Nanobody design against a Microbacterium DUF600 family protein

Target sequence: MSSDVTADLIRALIENMKGASDDWETLAMVIDFSGGRFSGTHGYAYAPSGVISAVASRPSAIRPAVNAYIEDHYQPGAALPVAILVQFDRTKGEFEVTFEDSDASRWKVTPANIDEIREKLRPSFA

Starting nanobody, numbered sequentially: QVQLQESGGGLVQAGGSLRLSCAASGRTFSIAVMGWFRQAPGKEREFVATIRWSDGSTYYTDSVKGRFTISRDNAKNTVYLQMNSLKPDDTAVYYCAADDIFFRGATSKGSYTYWGQGTQVTVSS

A model of the two together, with the target as the first chain:
């Protein structure tokens, strides 16, 4: 039964997340598969105060939820995405998951793009 | 860790009423949503009602709307299910459920981490 693999994934990301301020409201977490396998996460948590915190979830702790998510969405042997973006607003209870299949640089953070990428990743739900 | 304990189940005649209670204990400060599921013999556990802890908003499955009311007591970390106009089809084990994360519109048992042991409600004709 896989009806709630997305809820399980979001729960695992949040429960194992470090770096967020206590008052965060929205989350953008990138799950990295660029080496052909799940290797880690990076992202941002956003507070109503305007504080943006760099966050990550410990890979070993979230791997079972990531694996369950992939197994629900991809057939055995299928090519994995290079990255998955999970966006969540905990005040609205709303989320969106975006798959990137080919461009490993789409959500990569660099010193040159950090201000732009943090705003690009910011969740916006109606 | 959160522990949930239901009470208030029993035998009641059709058309009657019961009030279920569910008390949460342990690390209750993180609870974002509490609610009720039920499981009739031979059937899957199904959603009944939830209440969001932050603002008290509620959501009900269609078959109980207008008959059941979920409410809360924040100070006691307790949720209640007032069940009126009971029908034999309401016969089930009622389970309290809770989670640290609110997901809008979540009616699946997999959206809830914490569960009680259940309390039997039997509605006779």
């Amino acid at each position: 039964m896989s009806s709630d693999v997305t809820a399980d994934l979001i729960r695992a990301l949040i429960e194992n997340m470090k770096g967020a301020s206590d008052d965060w409201e929205t989350l953008a977490m990138v799950i990295d598969f660029s080496g052909g396998r799940f290797s880690g996460t990076h992202g941002y948590a956003y507070a109503p105060s305007g504080v943006i915190s760099a966050v990550a979830s410990r890979p070993s702790a979230i791997r079972p939820a990531v694996n369950a998510y992939i197994e629900d969405h991809y057939q055995p042997g299928a090519a994995l995405p290079v990255a998955i973006l999970v966006q969540f607003d905990r005040t609205k209870g709303e989320f969106e998951v975006t798959f990137e299949d080919s461009d490993a640089s789409r959500w990569k953070v660099t010193p040159a793009n950090i201000d732009e990428i943090r705003e690009k990743l910011r969740p916006s739900f109606a | 860790q959160v522990q949930l304990q239901e009470s208030g189940g029993g035998l009641v005649q059709a058309g009657g009423s019961l009030r279920l209670s569910c008390a949460a204990s342990g690390r209750t400060f993180s609870i974002a949503v509490m609610g009720w599921f039920r499981q009739a013999p031979g059937k899957e556990r199904e959603f009944v009602a939830t209440i969001r802890w932050s603002d008290g908003s509620t959501y009900y499955t269609d078959s109980v709307k207008g008959r059941f009311t979920i409410s809360r007591d924040n100070a006691k970390n307790t949720v209640y299910l007032q069940m009126n106009s009971l029908k034999p089809d309401d016969t089930a084990v009622y389970y309290c459920a809770a989670d640290d994360i609110f997901f809008r519109g979540a009616t699946s048992k997999g959206s809830y981490t914490y569960w009680g042991q259940g309390t039997q409600v039997t509605v006779s004709s």

All structures and substitution effects described here were computed by prediction, not measured.

1. Ala106Val and Thr113Asn were made in CDR3 of the starting nanobody, the first template. Ala106 had no steady target contact, and Thr113 hydrogen-bonded to target Arg11. Predicted affinity increased, and the variant became the template. Val106 packed against target Ser3, Ala7 and Phe95, while Asn113 hydrogen-bonded to Glu15. The larger valine may have filled a mostly nonpolar gap, though neither substitution was tested alone.

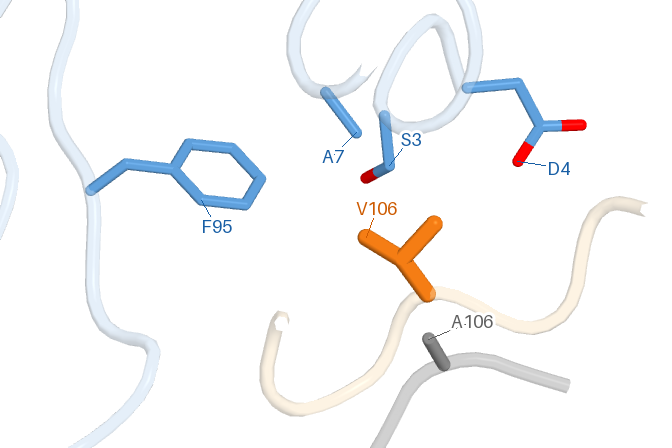
Ala106Val beside target Ser3, Asp4, Ala7 and Phe95, with the old side chain gray, the new one orange and target residues blue. Only one of the repeated predictions is pictured each time, with dashes for its possible hydrogen bonds; some don't hold up in repeat predictions, and the text doesn't count them.

2. Phe102Tyr, Phe103Gly and Gly110Asn were combined in CDR3. Phe102 lay against target Lys92 and Gly93, Phe103 against Ala7, Ile10, Arg11, Phe88 and Phe95, and Gly110 only grazed Asp8 and Arg11. Computed binding went down sharply, and the template was kept. No reliable pose emerged. Removing the Phe103 ring from the hydrophobic patch between the target's helix and strands was a plausible cause.

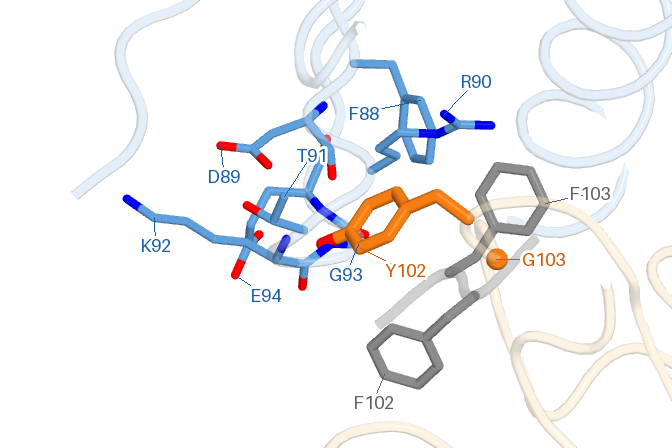
Phe102Tyr and Phe103Gly laid onto the template's pose, near target Phe88 through Glu94.

3. This variant carried Arg104Asn, Ser111Asn and Tyr112Val. Arg104 formed a salt bridge with target Glu94 and hydrogen bonds to the backbone of Lys92 and Gly93; Ser111 and Tyr112 brushed the target helix. The modelled interaction got much weaker, so none was retained. The nanobody could not be placed with confidence. Short, neutral asparagine cannot replace the salt bridge, which may have contributed.

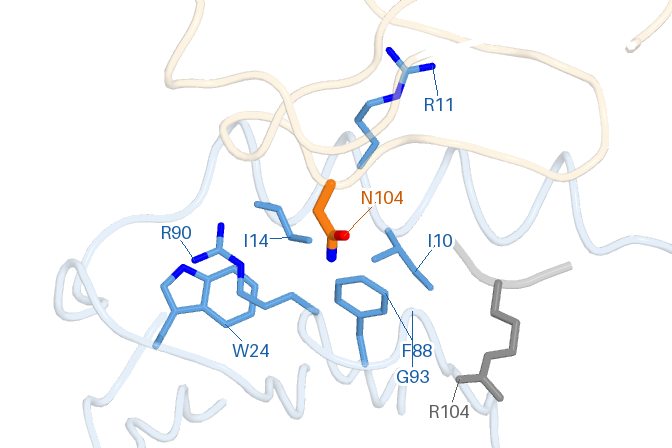
Arg104Asn overlaid on the template's pose, with target residues including Arg11, Phe88, Arg90 and Gly93.

4. Ile101Tyr, Arg104Asp and Tyr112Asp came next. Ile101 packed against target Arg11, Ile14 and Phe88, Arg104 paired with Glu94, and Tyr112 made slight contact with Arg11. Predicted affinity was far lower, and the template stood. With no dependable pose, the cause was uncertain: tyrosine may have crowded the isoleucine's site, and Asp104 would have faced a like charge in target Glu94.

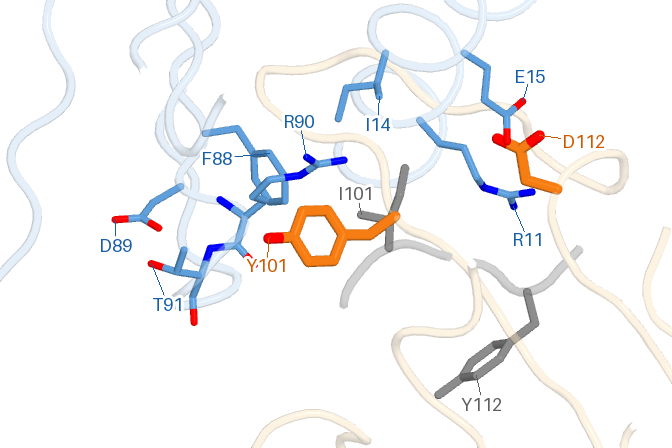
Ile101Tyr and Tyr112Asp placed on the template's pose, near target Arg11, Ile14, Glu15 and Phe88.

5. Arg52Lys in CDR2 was paired with Asp99Tyr in CDR3. Arg52 hydrogen-bonded to the backbone of target Thr91 and rested on Lys92, while Asp99 formed a salt bridge with Arg11. Predicted affinity decreased steeply, and the pair was dropped. The complex had no well-defined arrangement. Exchanging the acid beside target Arg11 for a bulky neutral ring was the more drastic change and possibly the costlier.

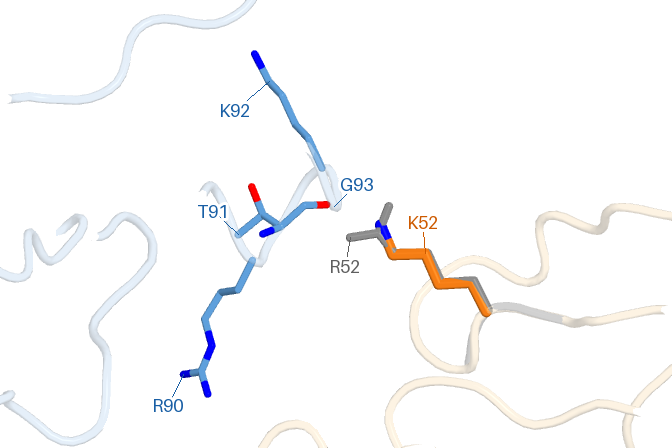
Arg52Lys superposed on the template's pose, beside target Arg90, Thr91, Lys92 and Gly93.

6. Arg104Lys, Gly110Arg and Ser111His were introduced together. Arg104 engaged target Lys92, Gly93 and Glu94, whereas Gly110 and Ser111 only skimmed the helix around Ala7, Asp8 and Arg11. The modelled interaction got much stronger, making this the template. Lys104 kept the Glu94 salt bridge and the backbone pairing with Gly93. Arg110 packed on target Asp4 and formed a salt bridge with Asp8. His111 packed against Asp4 and Ala7, hydrogen-bonding to Asp4 by its side chain and to Arg11 by its backbone. The longer side chains probably complemented an acidic helix face that had been little used.

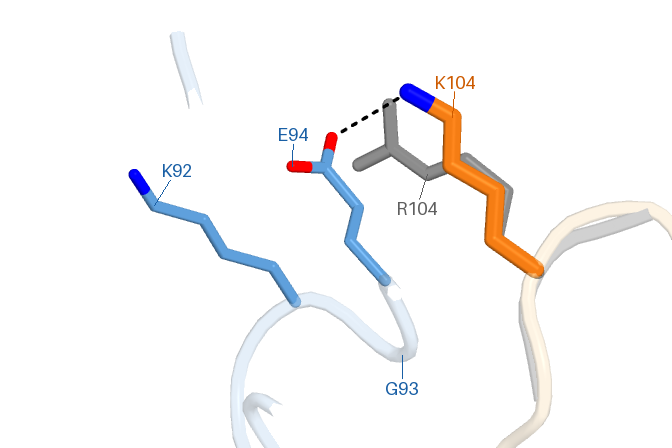
Arg104Lys next to target Lys92, Gly93 and Glu94.

7. Ile101Val, Phe102Pro and Arg110Leu altered residues that contacted, respectively, target Arg11, Ile14 and Phe88; Lys92 and Gly93; and Asp4 and Asp8. Computed binding fell a long way, leaving the template in place. No trustworthy pose was found. Valine offers less packing surface, proline constrains the loop and leucine cannot form a salt bridge, so any of them could have been responsible.

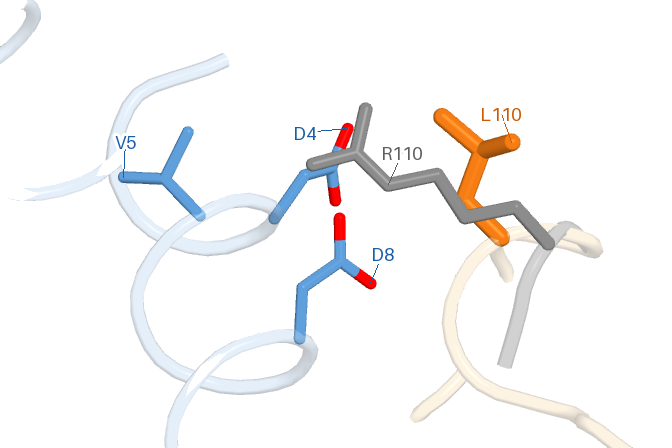
Arg110Leu near target Asp4, Val5 and Asp8.

8. Asp99Asn alone changed the nanobody's salt-bridge partner for target Arg11. Predicted affinity was much lower, and Asp99 was kept. Asn99 still hydrogen-bonded to Arg11, and the nanobody's Asp100 took up a salt bridge with it, but this evidently did not compensate. Since asparagine is nearly the same size as aspartate, the negative charge at position 99 appeared to be what mattered.

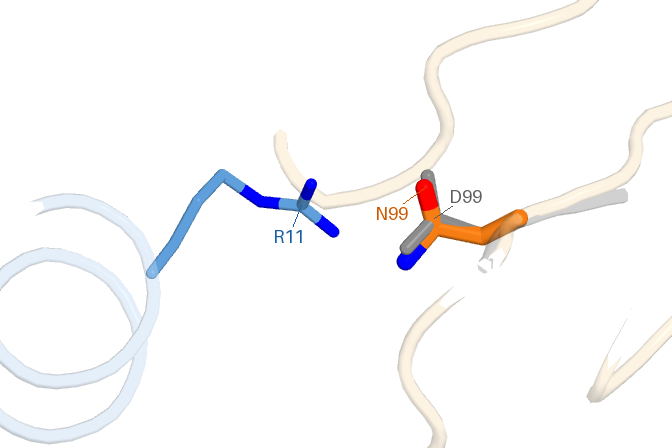
Asp99Asn facing target Arg11.

9. Arg52Thr shortened a CDR2 residue that, in this template, packed on target Lys92 and hydrogen-bonded to its backbone. Computed binding went up, and the variant was adopted as the template. Thr52 made no steady target contact, but nearby Ser54 now packed on target Thr91 and hydrogen-bonded to its backbone. Removing a long, positive side chain from beside Lys92 may have let CDR2 settle more comfortably.

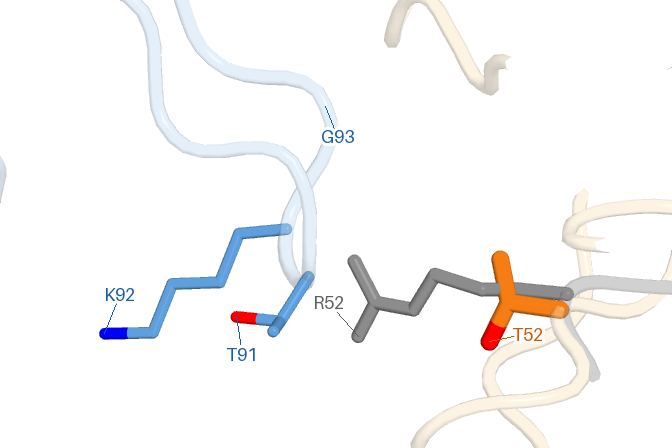
Arg52Thr beside target Thr91, Lys92 and Gly93.

10. Arg110Gly restored the starting residue where arginine had packed on target Asp4 and paired with Asp8. Predicted affinity decreased, so Arg110 stayed. Gly110 had no lasting contact, although the nanobody's Ser108 gained a hydrogen bond to Asp4 and His111 packed on Asp8. This single change showed that the arginine itself contributed, probably through its reach and charge.

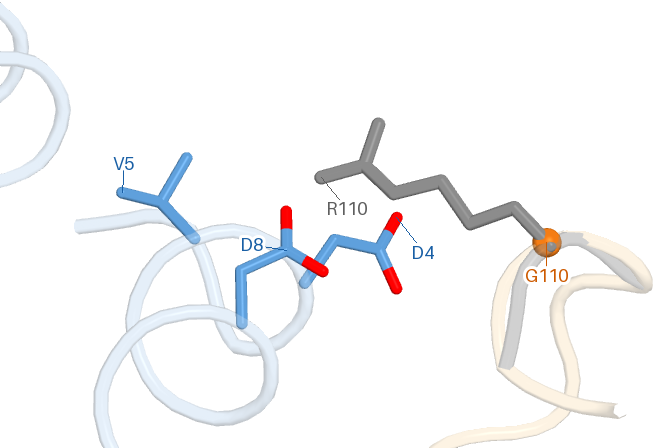
Arg110Gly near target Asp4, Val5 and Asp8.

11. Ser108Lys accompanied His111Glu. Ser108 had only glancing contact with target Asp4, while His111 engaged Asp4, Ala7 and Arg11. The modelled interaction became far weaker, and both were discarded. Lys108 gained a salt bridge with Asp4, but Glu111 kept only the backbone hydrogen bond to Arg11. Losing the histidine's contacts and putting an acid near target Asp4 and Asp8 likely outweighed the new pair.

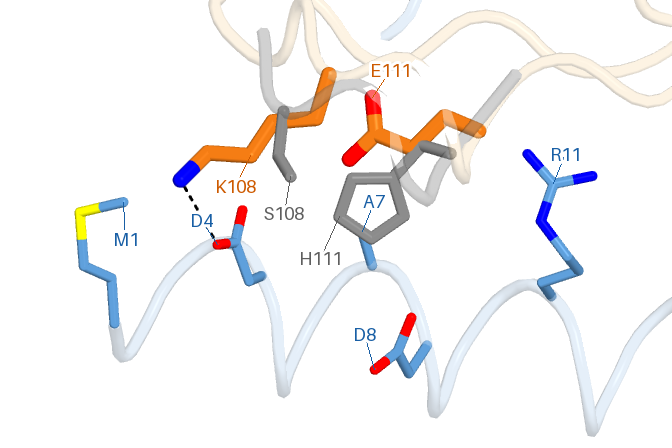
His111Glu and Ser108Lys with target Met1, Asp4, Ala7, Asp8 and Arg11.

12. Ser30Arg in CDR1 joined Arg110Gly and His111Asp. Ser30 had no consistent target contact; Arg110 and His111 held the helix around target Asp4, Ala7 and Asp8. Predicted affinity was far lower, and the template was unchanged. The pose shifted, with Arg30 hydrogen-bonding to the backbone of target Asp22 and Trp24 and lying near the like-charged Arg90. Gly110 lost contact, and Asp111 retained only its backbone bond to Arg11. Phe103 left target Phe95, and Lys104 left Gly93. The new CDR1 contacts apparently could not replace those lost by CDR3.

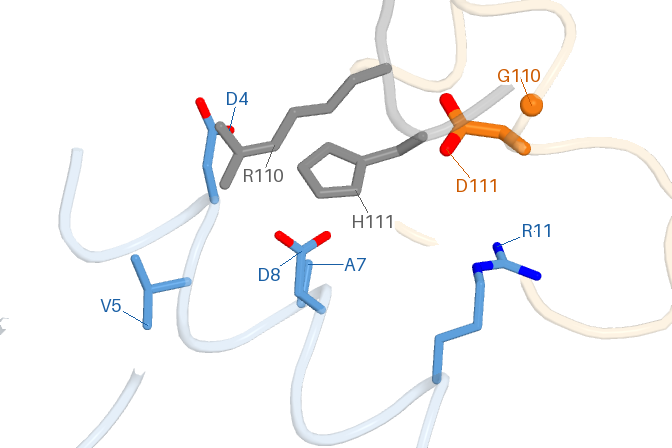
His111Asp and Arg110Gly beside target Asp4, Val5, Ala7, Asp8 and Arg11.

13. Ser54Ala removed the hydroxyl from a CDR2 residue that packed on target Thr91 and hydrogen-bonded to its backbone. Computed binding was essentially unchanged, and the template kept Ser54. Ala54 preserved the packing without the hydrogen bond. That bond thus seemed to add little, and was unlikely to explain the gain from Arg52Thr.

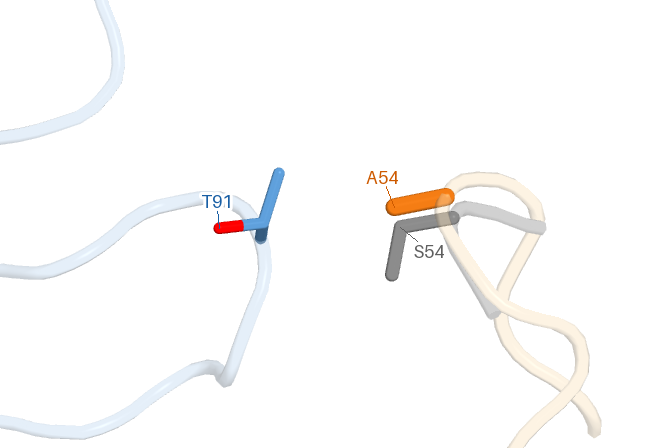
Ser54Ala against target Thr91.

14. Lys104Gly, Lys109Arg and Arg110Gly were tested together. Lys104 and Arg110 formed salt bridges with target Glu94 and Asp8, respectively, and Lys109 had no steady partner. Predicted affinity decreased greatly, and the variant was set aside. Gly104 kept only the backbone pairing with target Gly93, Arg109 grazed Met1, and Gly110 lightly touched the helix. Ser54 and Val106 also lost contacts. The drop exceeded that for Arg110Gly alone, suggesting a role for the Lys104 side chain, though Lys109Arg was not separated from it.

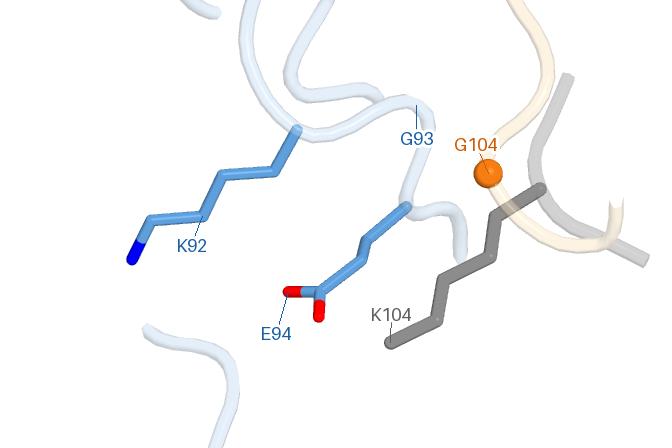
Lys104Gly near target Lys92, Gly93 and Glu94.

15. Phe102Leu replaced the ring lying on target Lys92 and Gly93. The modelled interaction got weaker, and Phe102 was retained. Leu102 touched the same residues, while Ser54 no longer packed on target Thr91. The contacts explained little, but a flat ring may cover the exposed backbone at Gly93 better than a branched side chain.

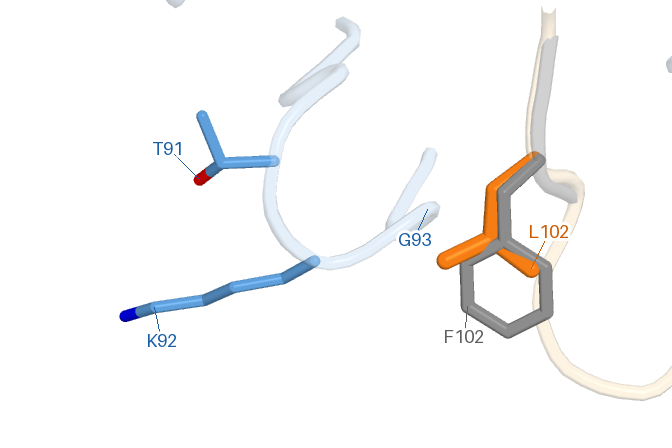
Phe102Leu with target Thr91, Lys92 and Gly93.

16. Ile101Arg changed the residue nestled among target Arg11, Ile14 and Phe88. Computed binding went down heavily, so Ile101 remained. The prediction gave no convincing pose. A long, charged side chain was probably ill suited to a largely hydrophobic site bordered by the target's own arginine.

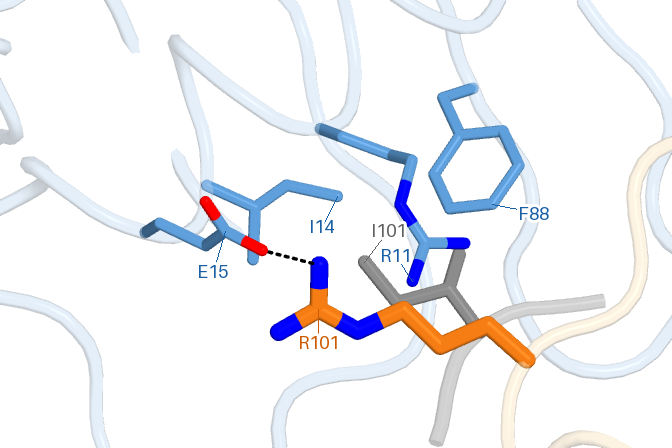
Ile101Arg among target Arg11, Ile14, Glu15 and Phe88.

17. Ser54Asn, Asp99Arg and Phe103Glu were combined. Ser54 contacted target Thr91, Asp99 paired with Arg11, and Phe103 occupied the patch around Ile10, Phe88 and Phe95. Predicted affinity was much lower, and none was carried forward. The binding geometry was unresolved. Arg99 would be expected to repel target Arg11, and Glu103 would put a charge on a nonpolar surface; either might have sufficed.

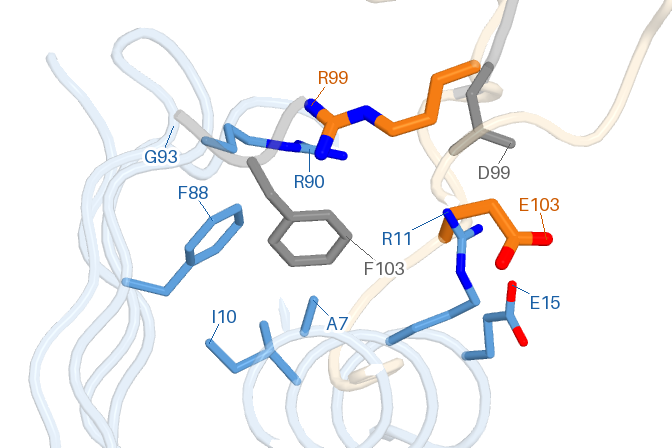
Phe103Glu and Asp99Arg laid onto the template's pose, with target residues including Ala7, Ile10, Arg11 and Phe88.

18. Phe103Ile, Ser108Tyr and Arg110His were made together. Phe103 contacted target Ala7, Ile10, Arg11, Phe88 and Phe95, Ser108 brushed Asp4, and Arg110 paired with Asp8. The modelled interaction weakened greatly, and the template was kept. Ile103 reached the same partners except Arg11, Tyr108 packed on Asp4, and His110 hydrogen-bonded to Asp4 and Asp8 without a salt bridge. Ile101 lost target Phe88, and Val106 lost Phe95. Looser hydrophobic packing and the missing charge may both have contributed.

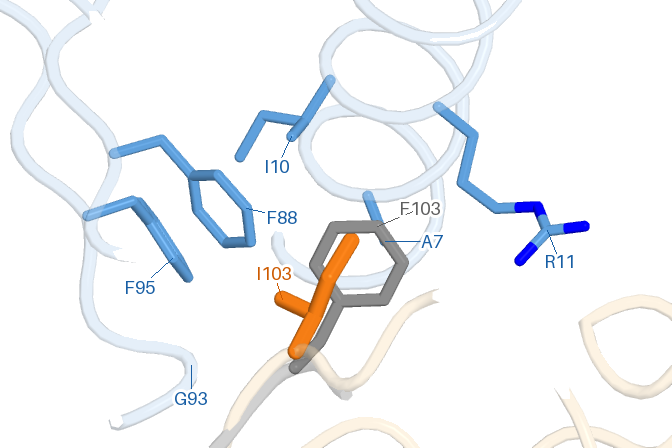
Phe103Ile among target Ala7, Ile10, Arg11, Phe88, Gly93 and Phe95.

The best design was variant 9, carrying Arg52Thr, Arg104Lys, Ala106Val, Gly110Arg, Ser111His and Thr113Asn. Its interface was confidently modelled, and its predicted affinity was far higher than that of the starting nanobody.

Final sequence: QVQLQESGGGLVQAGGSLRLSCAASGRTFSIAVMGWFRQAPGKEREFVATITWSDGSTYYTDSVKGRFTISRDNAKNTVYLQMNSLKPDDTAVYYCAADDIFFKGVTSKRHYNYWGQGTQVTVSS

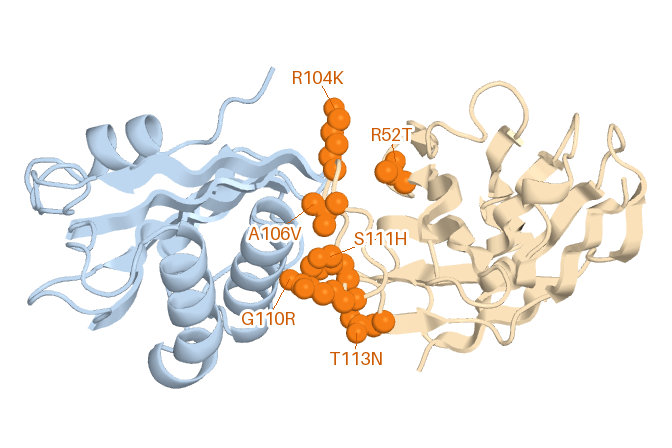
The final complex, with the target pale blue, the nanobody pale orange and side chains that differ from the start as orange spheres.

Overall, the predictions favored a CDR3 that covered the target's hydrophobic patch and matched the charges around it. Nanobody Ile101 and Phe103 formed the core against target Ala7, Ile10, Ile14, Phe88 and Phe95, with Val106 at its edge and aromatic Phe102 over Lys92 and Gly93. Around these, the preferred residues were acidic Asp99 for target Arg11, basic Lys104 for Glu94, basic Arg110 for Asp8, and His111 to pack on and hydrogen-bond to Asp4. In CDR2, threonine was preferred to arginine at position 52, and either serine or alanine served at 54.

Single substitutions argued against neutralizing Asp99, placing arginine at 101, replacing the Phe102 ring with leucine, or removing the Arg110 side chain. Combined substitutions suggested, less firmly, avoiding smaller or charged residues at 103, loss of the positive charge at 104, and acids at 111.